Student: An arginine in a loop of the target, a DUF4304 domain-containing protein from Sphingomonadaceae, meets both greasy and acidic parts of this 88-residue minibinder. How does it fit into the site?

The target is: MAYAETTTVAVEKSIAEIIGLLKKAGAVRIGQVEEPGSFTIEFFLSDRRIRFCVILPAIDEMPSVDGRGSTLTAQRRRDILAQRHRQRARALLLVIKAKLESVESRVETFEQAFLANVVLPGGATVYDSISAPIADQYAGGTPGQLRLESGGR

The starting binder is: DDDDDEEEWRSIRMFPDGGSDRYVDIIVYRSGRARVYFIEDDIIQDELELRLKLPPEEVFDEFMDNIDSYDEAFEYFEELEEEDEEED

Structure prediction before any mutation:
Amino acid sequence: MAYAETTTVAVEKSIAEIIGLLKKAGAVRIGQVEEPGSFTIEFFLSDRRIRFCVILPAIDEMPSVDGRGSTLTAQRRRDILAQRHRQRARALLLVIKAKLESVESRVETFEQAFLANVVLPGGATVYDSISAPIADQYAGGTPGQLRLESGGR
Amino acid sequence: DDDDDEEEWRSIRMFPDGGSDRYVDIIVYRSGRARVYFIEDDIIQDELELRLKLPPEEVFDEFMDNIDSYDEAFEYFEELEEEDEEED
Repeated sequence: MAYAETTTVAVEKSIAEIIGLLKKAGAVRIGQVEEPGSFTIEFFLSDRRIRFCVILPAIDEMPSVDGRGSTLTAQRRRDILAQRHRQRARALLLVIKAKLESVESRVETFEQAFLANVVLPGGATVYDSISAPIADQYAGGTPGQLRLESGGR
Repeated sequence: DDDDDEEEWRSIRMFPDGGSDRYVDIIVYRSGRARVYFIEDDIIQDELELRLKLPPEEVFDEFMDNIDSYDEAFEYFEELEEEDEEED
């Protein structure tokens, strides 16, 4: 079962809780960007710029029928959509909180916990830089395609 | 003159003072107009209206990389507003 599947907490409140958590963790310069179809939270912590971008589902992705086969009204589909948005915002809070706890309890270093979300010079995240090479490896790519800079390249 | 230039494009919220509840909200329209609100304790303390001469992404990057306080953010946007007025 997905975390917060039945949450009634507004997206805005979940984001405010994330901001509060980041402030308590010592983050400086916290930014939030909302645009159609996504929201992004960035912050500067431990000498790294960190980005979390959450893609939000659109109304077209909502089911057209319920679990009993009855057609959903437009209003019911909008209600389901709003719930999915609340759930995604709440899930992000859980993710960030868990990463911060992992660092605090020394299960991970900060860089291990947030590696995928570190923003590199040029604006891409580490995930953005490494995701295609990883996918190629699993699709039968040559062993060793996933190579990181080790000097002299 | 174009009917579509008042559409909201992005909403940006910036907390320059990491441990503070003071923040800056920017509403950016597709036309390049922006409204900038300076907020403390959920109350608007000041408001600017200007035309951004650079992409909103660059404004956000400037904040993330270089603006270290609420007062610096105010000075930055105030300078942008003054430049906009001089070009009228």

Tutor: That is target R29. Binder F63 and M64, in the first helix, rest against it, and binder D68 pairs with its charge. The binder's first strand also pairs with a target strand, hydrogen bonding to the backbone at I30, Q32 and E34. All structures and binding effects here are computed, not measured.

Student: The start is our incumbent, the best design so far. What happens with binder edits S11R, R13S, D21W and F60K?

Tutor: The predicted effect is negative. The strand keeps its backbone bonds, but S13 loses the packing on target Q32, and W21 the salt bridge to target K23. K60 pairs with target E42 but leaves G31 and sits near the like-charged R49 and R51. Any of these could contribute.

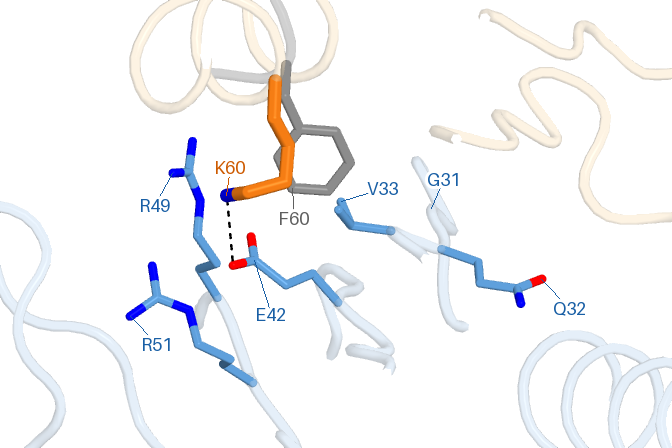
F60K near target E42, R49 and R51, with the old side chain gray, the new one orange and target residues blue. In every panel, a dashed line is a polar contact in that particular model; a bond that most other predictions lack is treated as absent in the text.

Student: And D61Q, in the first helix?

Tutor: It is predicted to be neutral, so the incumbent stays. The salt bridge to target R49 becomes a hydrogen bond, suggesting that an uncharged polar partner suffices here.

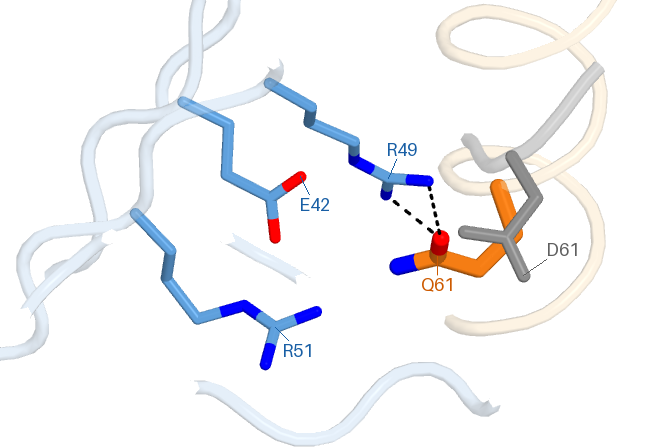
D61Q beside target E42, R49 and R51.

Student: What about the loop edit D68Y?

Tutor: The prediction is essentially unchanged. Tyrosine lies against target R29 in place of the salt bridge, while binder F63 loses touch with target I30. A ring against arginine may compensate for the charge pair.

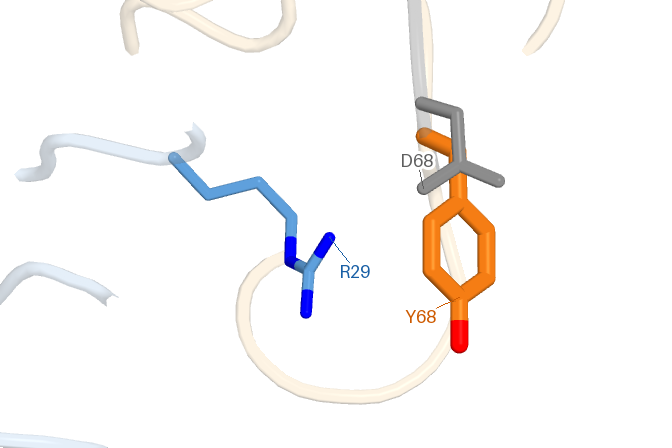
D68Y beside target R29.

Student: How do R13F, S20T, D21N and D71E fare together?

Tutor: They come out about level in the prediction and are not kept. The pose shifts: F13 lies on target G31 instead of bonding to Q32, binder R10 takes over the backbone bond to target E34, and binder W9 replaces I12 on target V33. Loop positions 20 and 21 largely release target K23, and position 71 stays uninvolved. The new contacts may offset the lost ones.

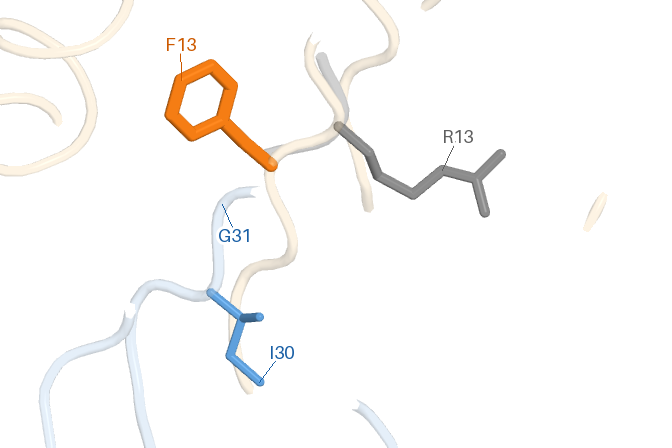
R13F near target I30 and G31, with the old binder laid onto the new pose.

Student: What does M64K do in the first helix?

Tutor: Its predicted effect is strongly negative. Methionine nestles against target R29, E42, F43 and R49, whereas the lysine design has no reliable modelled placement. Putting a positive charge in a snug spot between arginines is probably costly.

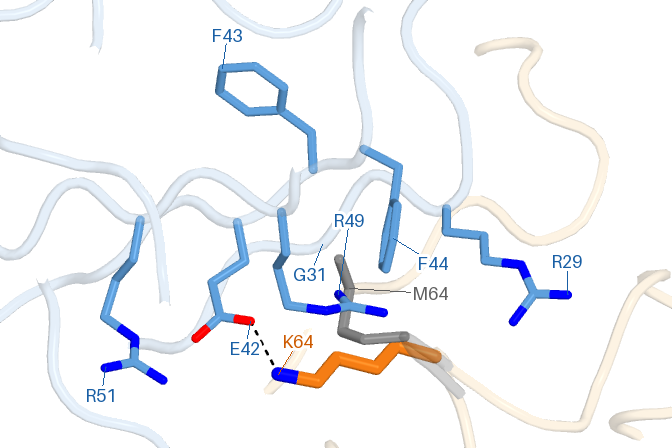
M64K among target R29, E42, F43 and R49.

Student: And R13Y, D61E, F63Q and D65Q?

Tutor: The predicted effect is large and negative, with no trustworthy pose to inspect. In the incumbent, R13 contacts target Q32, F63 covers target R29 and I30, and both aspartates pair with target R49. Losing the ring may matter, but no edit is isolated.

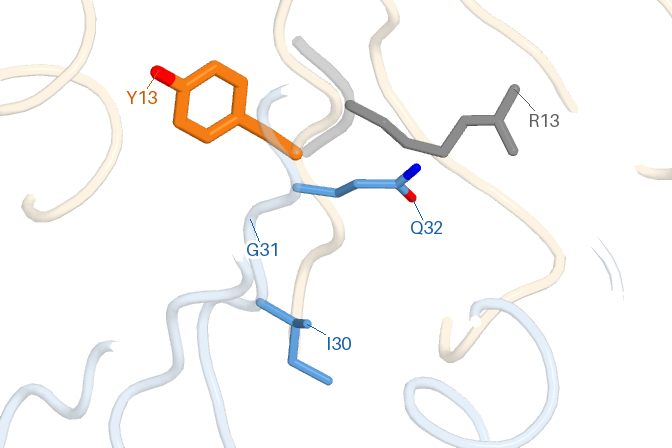
R13Y near target I30, G31 and Q32, with the variant laid onto the earlier design's pose.

Student: What about I12T, D21E, D61Y and F63Y?

Tutor: The prediction is sharply negative, and the binder's placement is uncertain. The original residues contact target V33, K23, R49 and R29, respectively. Added polarity at 12 or bulk at 61 could be responsible, but there are no dependable new contacts to check.

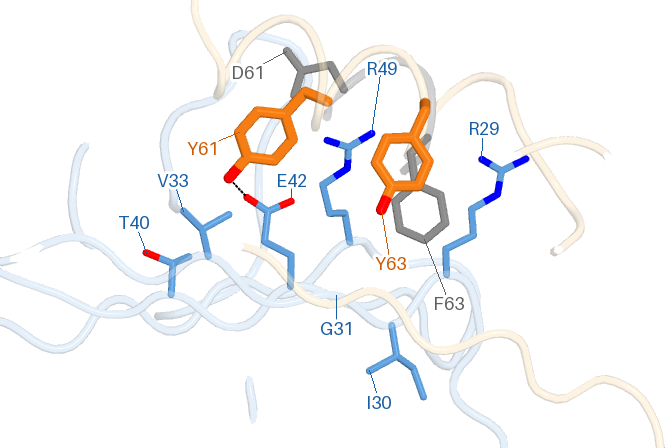
D61Y and F63Y near target R29, I30, E42 and R49.

Student: Suppose the edits are M14N, F15Y, F60Y and D68E?

Tutor: Their predicted effect is negative. Both tyrosines keep the phenylalanines' contacts, and position 14 remains peripheral. E68 loses the salt bridge to target R29 and binder F63 leaves target I30, while binder W9 gains target P36. D68Y tolerates similar losses, so the contacts do not clearly explain this.

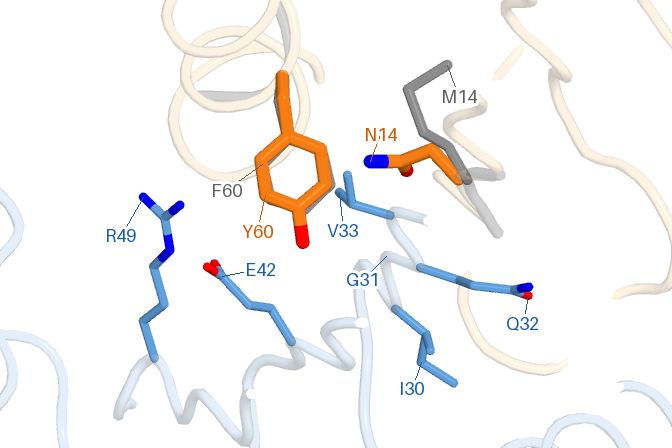
F60Y and M14N near target I30, G31, V33 and E42.

Student: How does the strand edit I12N do alone?

Tutor: It has a negative predicted effect. Isoleucine sits against target V33, but asparagine moves to Q32 as the pose shifts, rearranging the strand's backbone bonds and breaking binder R10's salt bridge to target E35. A nonpolar side chain facing valine probably helps hold the original alignment.

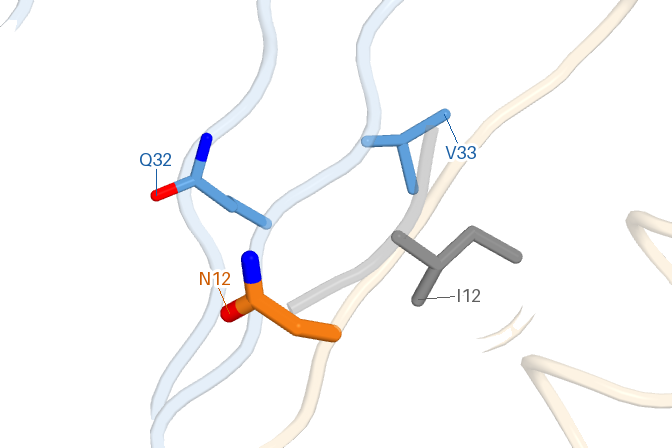
I12N beside target Q32 and V33.

Student: And G18P, in the loop after that strand?

Tutor: The predicted effect is positive, and this design becomes the incumbent. Glycine only grazes the target, while proline fits against target K23, V28 and I30, although binder F63 loses I30. The ring supplies nonpolar surface and may also stiffen the loop.

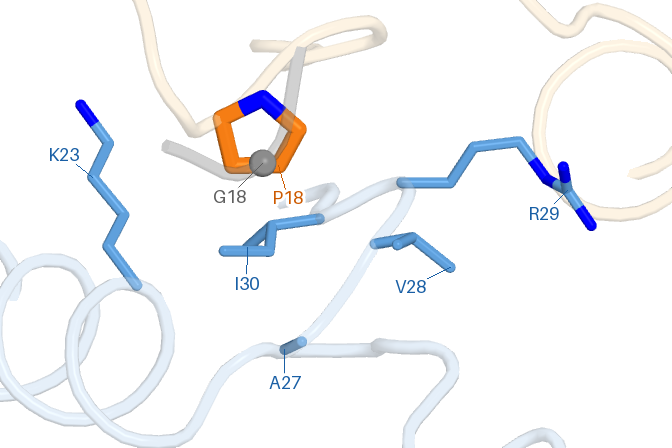
G18P near target K23, V28 and I30.

Student: With P18 carried forward, what do I12A, F15W, F60Y and F63Y do?

Tutor: Together they are negative in the prediction. All keep their partners, and Y63 even adds packing and a hydrogen bond to target I30's backbone. The contacts leave this unexplained, though alanine offers target V33 less surface, and larger rings may fit less comfortably.

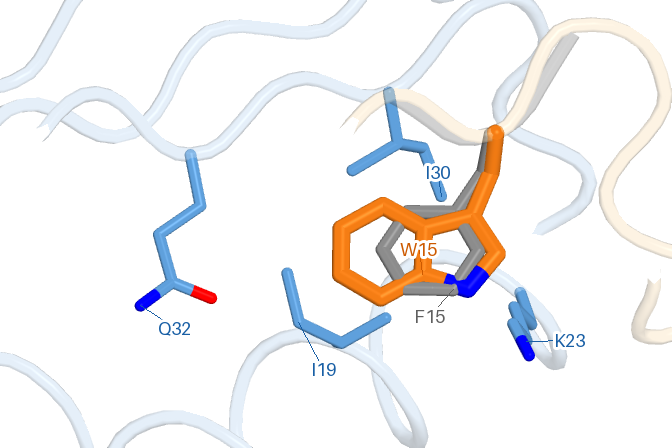
F15W near target I19, K23 and I30.

Student: What about F60N by itself?

Tutor: That is predicted to be negative. Phenylalanine spans target G31, V33 and E42. Asparagine keeps V33 and hydrogen bonds to E42 but leaves G31, and binder D61 now lies near the like-charged E42. Glycine has no side chain, so the target probably offers a flat patch that a ring covers better.

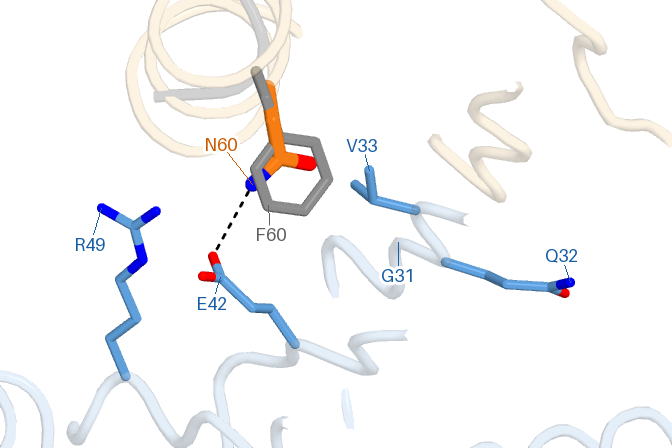
F60N near target G31, V33 and E42.

Student: And F60L, D61E, I67A and D68Y?

Tutor: This design's predicted effect is negative. Leucine keeps the ring's partners and A67 settles against target R29. However, E61 loses the salt bridge to target R49, Y68 disengages from R29, and binder P18 slips off target K23. These losses may add up.

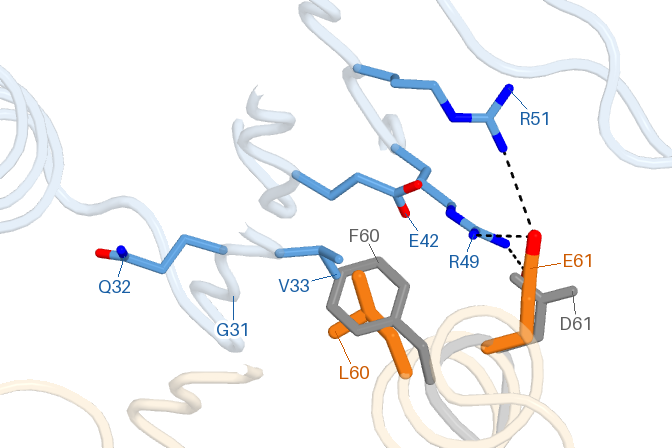
F60L and D61E near target G31, V33, E42 and R49.

Student: How about R10M, F15I, E62N and D65L?

Tutor: The prediction is positive, making this the incumbent. On the strand, M10 still lies against target E35, without the salt bridge. I15 releases target K23 but keeps I19, I30 and the backbone bond. In the helix, position 62 stays out of contact, and L65 gives up the salt bridge to target R49. Isoleucine's preference for strands may help, but the contacts do not explain the gain, and no single edit can take the credit.

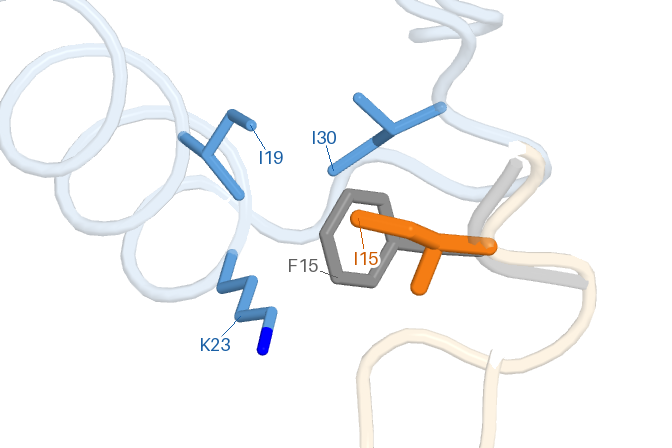
F15I near target I19, K23 and I30.

Student: From there, what do binder edits R30N, F60I, D61T and L65A do?

Tutor: Their predicted effect is strongly negative. I60 retains target V33 but loses G31 and E42, and T61 trades the salt bridge to target R49 for a hydrogen bond. N30 and A65 shed marginal contacts, while binder M10 gains target V33. Reduced coverage at 60 is a plausible contributor, consistent with F60N.

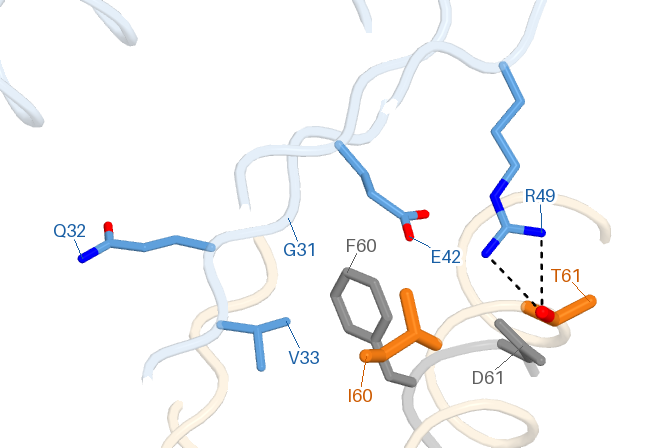
F60I and D61T near target G31, V33, E42 and R49.

Student: Which design is best overall?

Tutor: The one carrying G18P, R10M, F15I, E62N and D65L. It is predicted to be far better than the start, with a confidently modelled interface.

Its sequence is: DDDDDEEEWMSIRMIPDPGSDRYVDIIVYRSGRARVYFIEDDIIQDELELRLKLPPEEVFDNFMLNIDSYDEAFEYFEELEEEDEEED

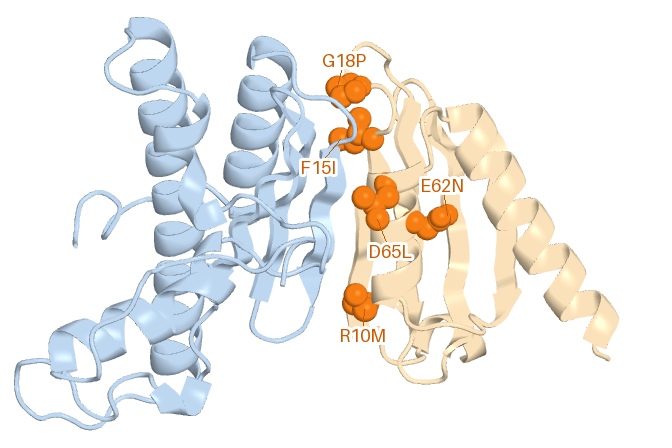
The final complex, with the target pale blue, the binder pale orange and side chains that differ from the start as orange spheres.

Student: So what does this target want from a binder?

Tutor: The predictions favor a strand whose backbone at binder positions 11, 13 and 15 pairs with target E34, Q32 and I30. Nonpolar side chains accompany it: I12 on target V33, I15 on target I19 and I30, and the loop's P18 on target K23, V28 and I30.

In the helix, they favor F60 across target G31, V33 and E42, and M64 among target R29, E42, F43, F44 and R49, with binder F63 alongside R29. Binder D61 and D68 pair with target R49 and R29, though each tolerates a neutral replacement that keeps contact. The predictions argue against lysine at 64, a polar residue at 12, and a small polar or charged side chain in place of the ring at 60.